# Fitting an antibody to an arginine-rich face of acylphosphatase

This site on a Eubacteriales acylphosphatase posed a mixed chemical problem. A binder had to accommodate positively charged arginines, cover aromatic side chains and meet the polar backbone of glycine-containing loops, all at once. No design described here was made or assayed, and every structure and effect on binding is a prediction.

Target sequence: MIRKHLYVMGRVQGVGFRFFAQRQAAAFHLSGYVQNLDNGMVELEIQGEPEDIEKFLLAVSRGTTWIQPERIWQEDMPVTPESGFYRKG

Starting antibody Fv: VH: QVQLVQSGAEVKKPGASVKVSCKASGYTFTKFWIQWVRQAPGQGLEWMGEINPRDGTTEYTENFKDRVTMTRDTSTSTVYMELSSLRSEDTAVYYCARPPGDPGLPNGLAVWGQGTLVTVSS VL: DIQMTQSPSSLSASVGDRVTITCGASENIDDDLNWYQQKPGKAPKLLIYGADTLEDGVPSRFSGSGSGTDFTLTISSLQPEDFATYYCQNIYSGLATFGQGTKVEIK

Structure prediction before any mutation:
């Protein structure tokens, strides 16, 4: 089990990203949160098994018609006891 | 100039299939998903699904998932929408569409195909 | 499924009028909503995405507002070229859905 801090840049706000992220996190058994930032980025923390996190990152990079990520910045961080994936802020 | 150019009108009998093409030009074909939307005569817009031209990944609405297949050919920059087991209520104009790209760039505006009329008559 | 309900279904207005069209979602969709304009025999044209962001080249008399379940498209001073049908579209879920449309007609 690992935890990652993510910043996603591109057309990622106002395009259904939060619901998409919640849906993907549920499918890949991840906990954490998703949050829109005032600078236009989306911030996430995702926690789970390394292979499930890789599937999540691939799904994010693929996007949808409207979700058009250009860059994903990631950093490892400490795990914490957590269940569920939620909207922060 | 960014364009989506669709194949011509089709007339089909109930139970048949139709395959509509949508040829992209003027941008990097694999950069943007293509969605399909239809409109029955005098009715509103109905979203059918979407395809990622880079890897062929698709998403379909529940109403169409058992009858629609979307594919692409990267060598011709063309996506296809095939609808099977046609019924009279499938008579509609079918549109392909690309979302907006980067603001301020020539390929930054949303683009729709001209539409393809499919008529299903007994 | 998230259902989108537009109001009114149609309206009559004069050039220069302020026009307001509403779109209600059956559940919270944040600000993940588009507005389209469609003229007879033409493909739809994207006006607004993300509830309030105008597409490049769209006149500033068009504006969008709202979040959650209640959204509004406003035309501040109706022009002759604005007589059309307007659609909202939810893009919150992976299965995008359109409202039924609002036809704006000459009075």
């Amino acid at each position: 089990m690992i935890r990652k801090h993510l910043y996603v840049m591109g057309r990622v706000q106002g395009v259904g990203f939060r619901f998409f992220a919640q849906r993907q996190a549920a499918a890949f058994h991840l906990s954490g949160y998703v949050q829109n930032l005032d600078n236009g980025m989306v911030e996430l923390e995702i926690q789970g098994e390394p292979e499930d996190i890789e599937k999540f990152l691939l799904a994010v990079s693929r996007g949808t018609t409207w979700i058009q990520p250009e860059r994903i910045w990631q950093e490892d961080m400490p795990v914490t006891p957590e269940s569920g994936f939620y909207r922060k802020g | 100039q960014v364009q989506l150019v669709q194949s011509g009108a089709e007339v089909k009998k109930p139970g048949a299939s139709v395959k509509v093409s949508c040829k992209a030009s003027g941008y990097t074909f694999t950069k943007f998903w293509i969605q399909w939307v239809r409109q029955a005569p005098g009715q509103g817009l109905e979203w059918m699904g979407e395809i990622n031209p880079r890897d062929g990944t698709t998403e379909y609405t529940e109403n169409f998932k058992d009858r629609v297949t979307m594919t692409r050919d990267t060598s011709t920059s063309t996506v296809y929408m095939e609808l099977s087991s046609l019924r009279s209520e499938d008579t509609a104009v079918y549109y392909c569409a690309r979302p907006p790209g980067d603001p301020g760039l020539p390929n930054g505006l949303a683009v729709w195909g001209q539409g393809t009329l499919v008529t299903v008559s007994s | 499924d998230i259902q989108m309900t537009q109001s009114p279904s149609s309206l009559s207005a004069s050039v220069g009028d302020r026009v307001t069209i509403t779109c209600g979602a059956s559940e919270n969709i944040d600000d993940d909503l588009n507005w389209y304009q469609q003229k007879p025999g033409k493909a739809p044209k994207l006006l607004i995405y993300g509830a309030d962001t105008l597409e490049d080249g769209v006149p500033s008399r068009f504006s969008g507002s709202g979040s959650g379940t209640d959204f509004t498209l406003t035309i501040s001073s109706l022009q002759p070229e604005d007589f059309a049908t307007y659609y909202c579209q939810n893009i919150y879920s992976g299965l995008a859905t359109f409202g039924q449309g609002t036809k704006v007609e000459i009075k």

H: and L: mark the binder's heavy and light chains, each numbered sequentially, and target residues have no prefix. Each candidate was built on and compared with the template, the best design up to that point.

Initially, the heavy chain lay along Arg62 to Thr65, while the light chain covered the Gly14–Gly16 loop and Phe19. Both chains met at Trp66.

## Trp66 and its neighbours

L:Asn34Leu + L:Ile91Val scored about level with the template and was not kept. Position 34, in CDR-L1, still rested against Trp66, and position 91, in CDR-L3, against Val15 and Trp66. New packing of L:Asp30 on Arg18 and L:Tyr92 on Arg87 brought no net benefit.

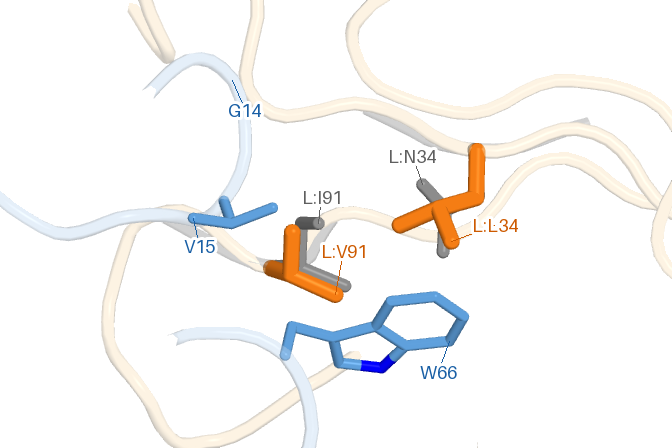
L:Asn34Leu + L:Ile91Val near Gly14, Val15 and Trp66, with old side chains gray, new ones orange and target residues blue. Throughout, dashed lines are the polar contacts of just the one model drawn; the description keeps to bonds found in a majority of the models.

H:Trp33Thr + H:Pro100Trp was predicted to impair binding severely. The CDR-H1 tryptophan had covered Arg62 to Thr65 and hydrogen-bonded to the backbone there, while the CDR-H3 proline had lain against Arg11 and Trp66. The candidate had no reliable placement. Lost surface at one position or added bulk at the other could have been responsible.

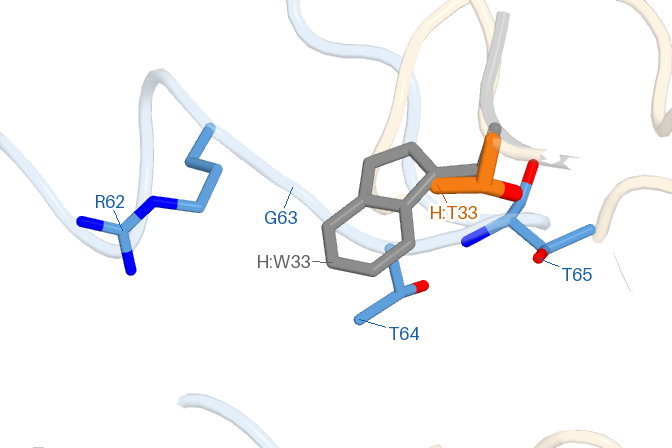
H:Trp33Thr beside Arg62 to Thr65, overlaid on the template's pose.

L:Tyr49Met scored far below the template and left the binding geometry uncertain. This framework tyrosine had only grazed Arg11 and Trp66, so its contacts did not explain so large a loss.

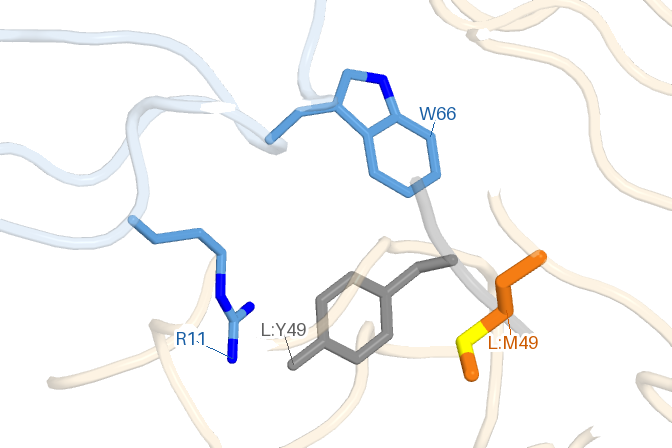
L:Tyr49Met near Arg11 and Trp66.

L:Ile91Val alone made no appreciable difference to predicted binding, and the template stayed. Valine, one carbon smaller but still branched and nonpolar, reached Val15 and Trp66 as isoleucine had.

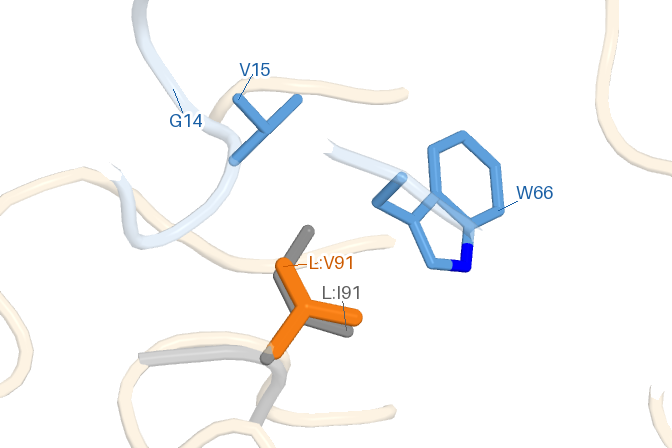
L:Ile91Val beside Gly14, Val15 and Trp66.

## The Gly63–Thr65 and Gly14–Gly16 loops

H:Trp33Phe + L:Asp31Glu scored above the template and replaced it. Phenylalanine still covered Gly63 to Thr65, although it gave up the Arg62 contact and the indole's hydrogen bonding. In CDR-L1, the aspartate had hardly reached Gly14, whereas the longer glutamate formed a salt bridge with Arg18 and a hydrogen bond with Asn36. Elsewhere, H:Thr57 left Arg62, and Arg11 hydrogen-bonded to L:Tyr49 while losing its bond to the H:Pro100 backbone. The new charge pair was a plausible source of the gain, but neither mutation was tried alone.

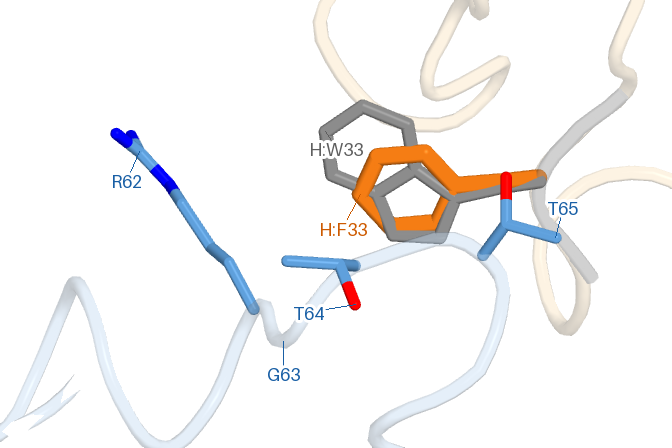
H:Trp33Phe against Arg62, Gly63, Thr64 and Thr65.

On this template, L:Tyr49Met was predicted to impair binding heavily, again without a dependable pose. The tyrosine had now packed and hydrogen-bonded against Arg11. Methionine has no hydroxyl, but the same mutation had fared as badly before that bond existed, so its loss was at most a partial explanation.

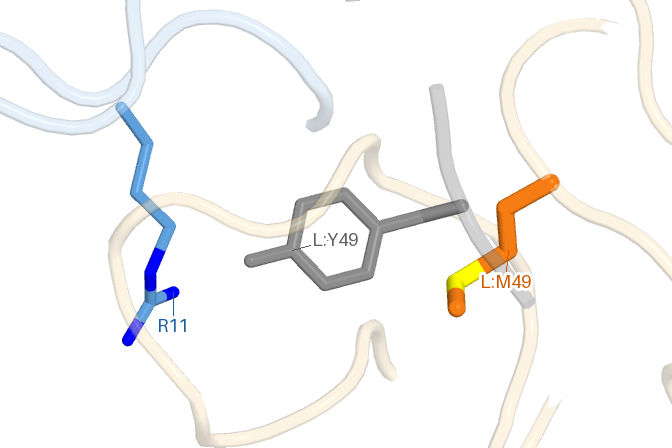
L:Tyr49Met beside Arg11.

L:Asn34Phe scored below the template. The ring touched Trp66, as asparagine had, but H:Pro100 and L:Leu46 lost their hold on that residue, and L:Tyr49 lost its hydrogen bond to Arg11. Since leucine had been tolerated here alongside L:Ile91Val, crowding seemed a likelier cause than lost polarity.

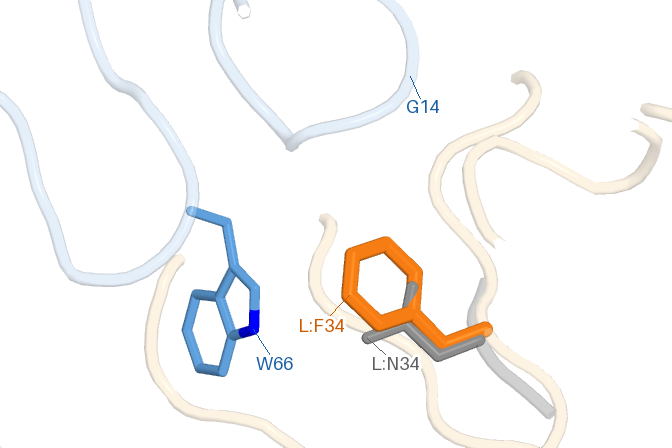
L:Asn34Phe near Gly14 and Trp66.

For H:Phe33Gln + H:Gln35Val + H:Glu50Tyr + L:Asp32His, the score fell far below the template's, and no convincing complex emerged. H:Gln35 had been marginal, but H:Phe33 had covered Gly63 to Thr65, and H:Glu50, in CDR-H2, had hydrogen-bonded to Thr65. L:Asp32 had bonded to the backbone of Val15 and Gly16, a job that suits a compact carboxylate. Any of these losses might have mattered.

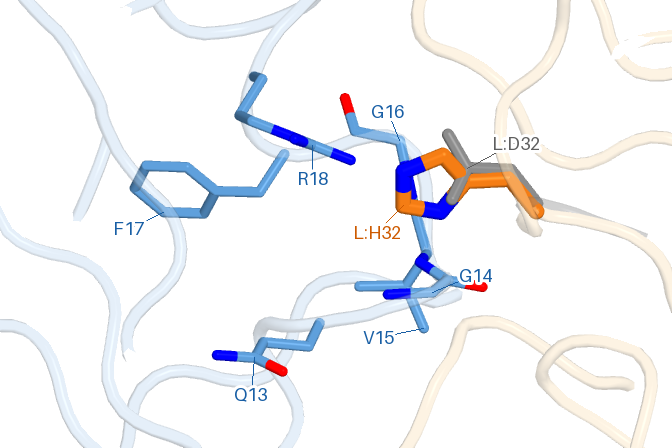
L:Asp32His beside the target stretch from Gln13 to Arg18, superimposed on the template's pose.

H:Phe33Trp + L:Ile91Gly also scored far lower and could not be placed with confidence. Tryptophan had served at position 33 in the starting design, so suspicion fell on the glycine, which left no side chain to meet Val15 and Trp66.

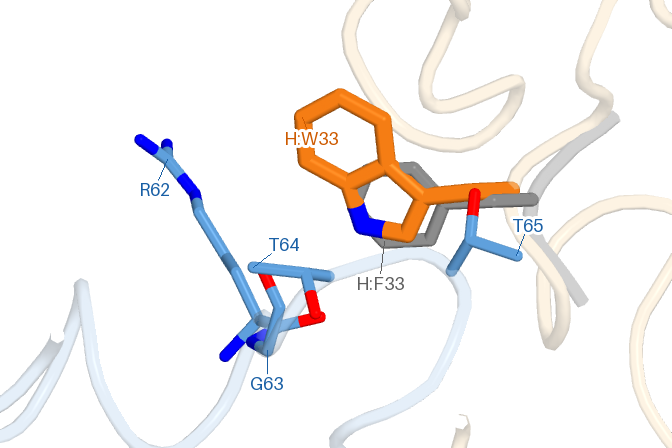
H:Phe33Trp beside Arg62 to Thr65, laid onto the template's pose.

L:Ile91Val, applied to the current template, was predicted to improve binding and was carried forward. Its own partners remained Val15 and Trp66, but Arg11 exchanged its hydrogen bond with L:Tyr49 for a salt bridge with L:Glu55. The smaller side chain may have let the interface settle differently. A previously neutral mutation had become useful in a new background.

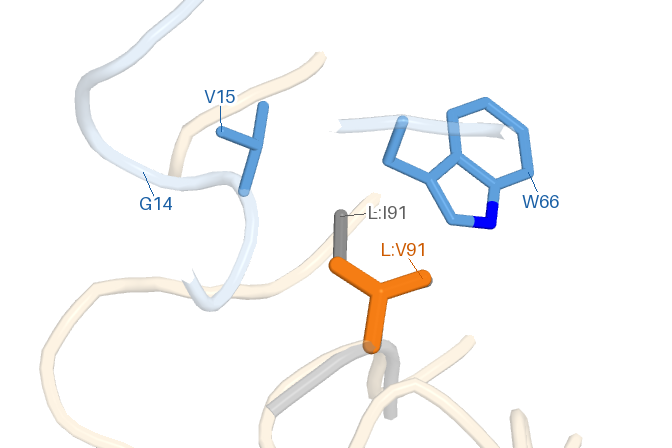
L:Ile91Val next to Gly14, Val15 and Trp66.

## Phe19, the arginines and CDR-H3

H:Phe33Asn + H:Pro99Val + L:Val91Ile + L:Tyr92Phe scored well below the template. Asparagine no longer covered Gly63, and phenylalanine kept Phe19 but lacked the hydroxyl that had bonded to Arg87. The new CDR-H3 valine added Trp66 to its Thr65 contact. Isoleucine retained its partners but reversed the preceding gain, and L:Asp32 stopped packing against Val15. Several of these changes probably contributed.

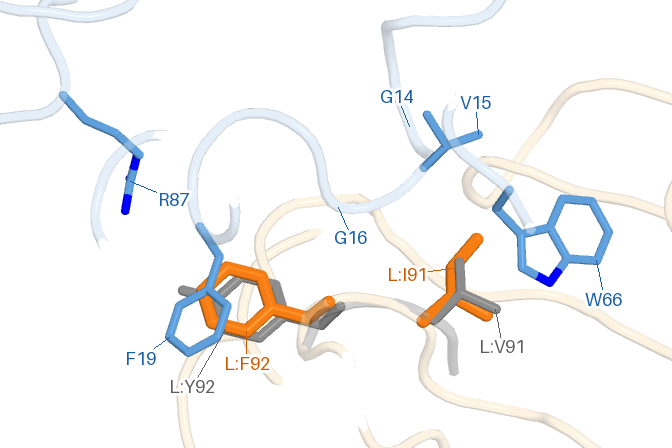
L:Val91Ile + L:Tyr92Phe among Val15, Phe19, Trp66 and Arg87.

A large drop in predicted binding followed H:Gln35Trp + L:Asp30Gln + L:Gly50His + L:Val91Leu, which yielded no trustworthy pose. Neutral glutamine could not reproduce the salt bridges from L:Asp30 to Arg18 and Arg87. The other mutations added bulk near Thr65, Gly14, Val15 and Trp66, so charge and crowding could not be separated.

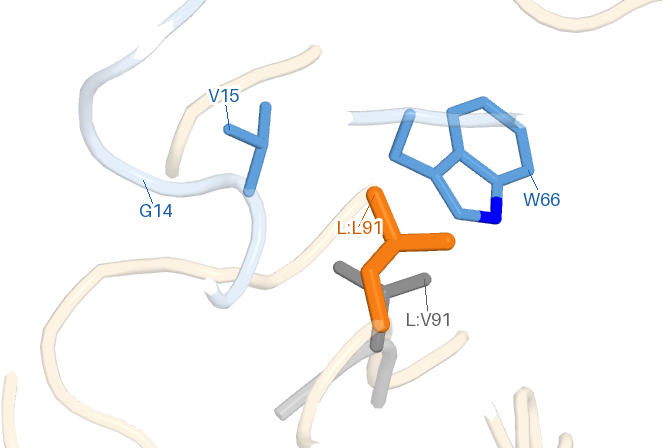
L:Val91Leu near Gly14, Val15 and Trp66, overlaid on the template's pose.

H:Glu50Arg + L:Tyr92Glu was predicted to impair binding greatly. Arginine lost the hydrogen bonding to Thr65 and brought positive charge toward an arginine-rich face. The new glutamate stayed on Phe19 and paired with Arg23, but the bond to Arg87 disappeared. L:Ser93 left Phe19 and bonded to Arg23, while Arg11 traded L:Glu55 for the H:Pro100 backbone. The new bonds evidently did not compensate.

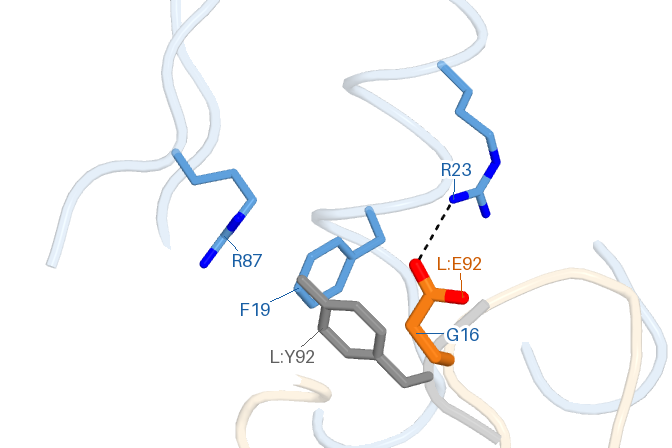
L:Tyr92Glu with Gly16, Phe19, Arg23 and Arg87.

H:Asp55Gln + L:Tyr49Glu scored far beneath the template. In CDR-H2, a salt bridge to Arg62 became simple packing, while at light-chain position 49, packing on Arg11 became a salt bridge. The exchange may have been unequal because Arg11 already had L:Glu55, and a carboxylate near Trp66 could be costly to strip of water.

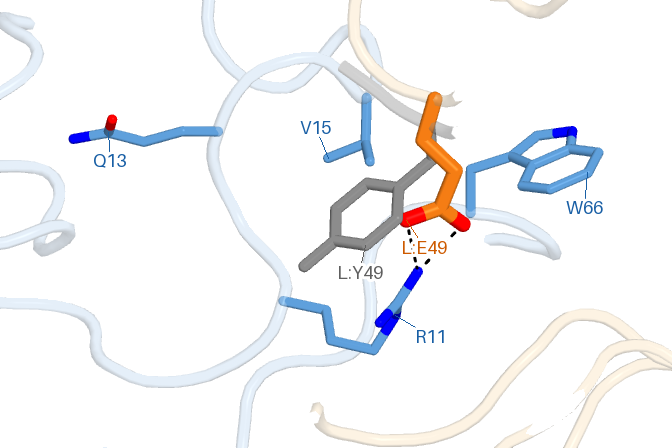
L:Tyr49Glu near Arg11, Gln13, Val15 and Trp66.

With H:Phe33Met + H:Asp55Trp + L:Asp32Asn + L:Asn34Leu, the score dropped steeply and the pose was unresolved. The candidate lacked the ring over Gly63 to Thr65, the charge facing Arg62 and the carboxylate at the Val15–Gly16 backbone. The leucine, tolerated earlier beside Trp66, was the least likely culprit.

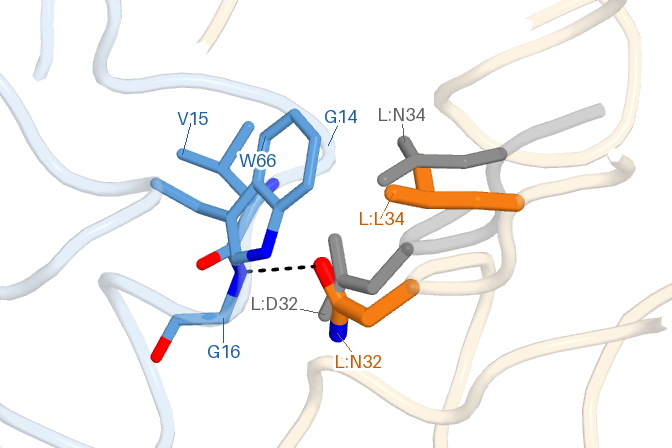
L:Asp32Asn + L:Asn34Leu near Gly14 to Gly16 and Trp66, placed on the template's pose.

H:Asp102Leu + H:Ala110Met + L:Tyr49Met + L:Ser93Asp scored above the template and became the new one. In CDR-H3, the aspartate had sat close to the like-charged Glu70. Leucine removed that repulsion and packed against Gly10, Arg11 and Glu70, although H:Pro100 no longer packed on Arg11. H:Met110 reached Trp66, where alanine had made no steady contact, and L:Met49 lay against both Arg11 and Trp66. L:Asp93 kept Phe19 but lost a backbone hydrogen bond to Arg23. Having fared badly alone, L:Met49 was either suited by its new neighbours or outweighed by their gains.

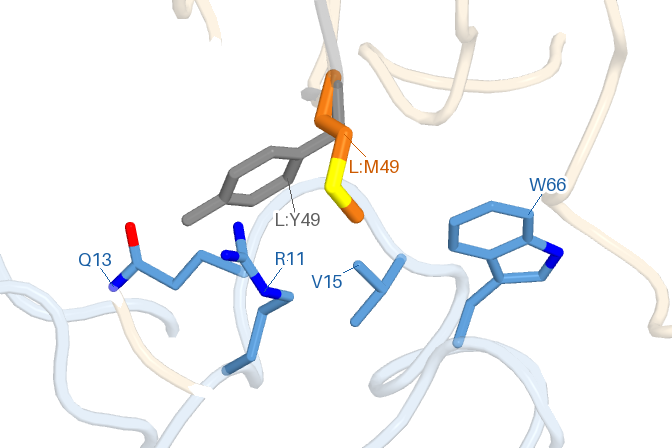
L:Tyr49Met among Arg11, Gln13, Val15 and Trp66.

H:Pro100Ala was predicted to impair binding sharply, and no credible pose remained. Proline had packed on Trp66 and hydrogen-bonded through its backbone to Gln68. Alanine could offer the same backbone oxygen, so the ring's packing or its restraint of CDR-H3 probably mattered.

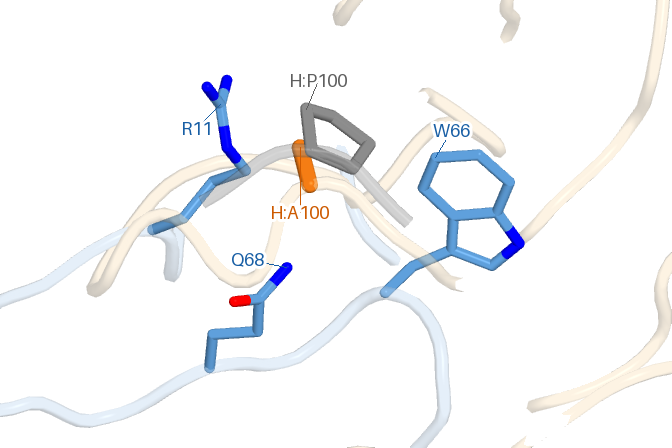
H:Pro100Ala near Arg11, Trp66 and Gln68, superimposed on the template's pose.

## The whole interface

The best design carried H:Trp33Phe + H:Asp102Leu + H:Ala110Met + L:Asp31Glu + L:Tyr49Met + L:Ile91Val + L:Ser93Asp. It scored far above the start, with a confidently predicted interface.

Final sequence: VH: QVQLVQSGAEVKKPGASVKVSCKASGYTFTKFFIQWVRQAPGQGLEWMGEINPRDGTTEYTENFKDRVTMTRDTSTSTVYMELSSLRSEDTAVYYCARPPGLPGLPNGLMVWGQGTLVTVSS VL: DIQMTQSPSSLSASVGDRVTITCGASENIDEDLNWYQQKPGKAPKLLIMGADTLEDGVPSRFSGSGSGTDFTLTISSLQPEDFATYYCQNVYDGLATFGQGTKVEIK

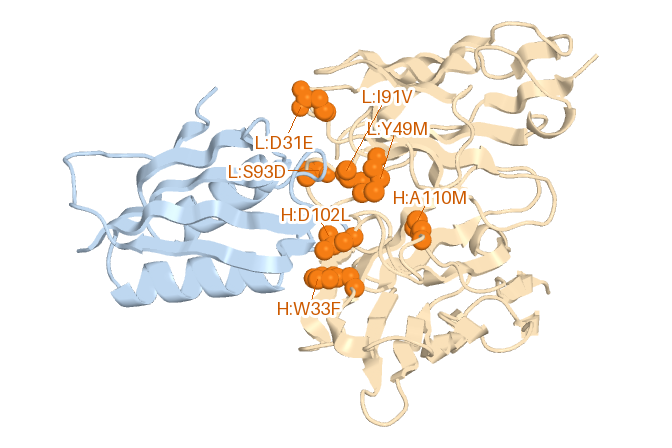
The final complex, with the target pale blue, the binder pale orange and side chains that differ from the start as orange spheres.

The predictions favored a closely fitted nonpolar surround for Trp66, supplied by H:Pro99, H:Pro100, H:Met110, L:Leu46, L:Met49 and L:Val91. They also favored aromatic cover, from H:Phe33 over Gly63 to Thr65 and from L:Tyr92 on Phe19, and an uncharged side chain at H:102 beside Glu70.

Acids belonged at the arginines: L:Asp30 at Arg18 and Arg87, L:Glu31 at Arg18, L:Glu55 at Arg11 and H:Asp55 at Arg62. L:Asp32 and H:Glu50 supplied hydrogen bonds to the Val15–Gly16 backbone and Thr65. Much of this evidence came from combined mutations, so individual contributions remained uncertain.

The clearest changes to avoid were replacing H:Pro100, putting a large ring at L:34 and changing L:Tyr49 to methionine on its own. Candidates that removed an established acidic anchor also scored poorly, even when they formed a new salt bridge elsewhere.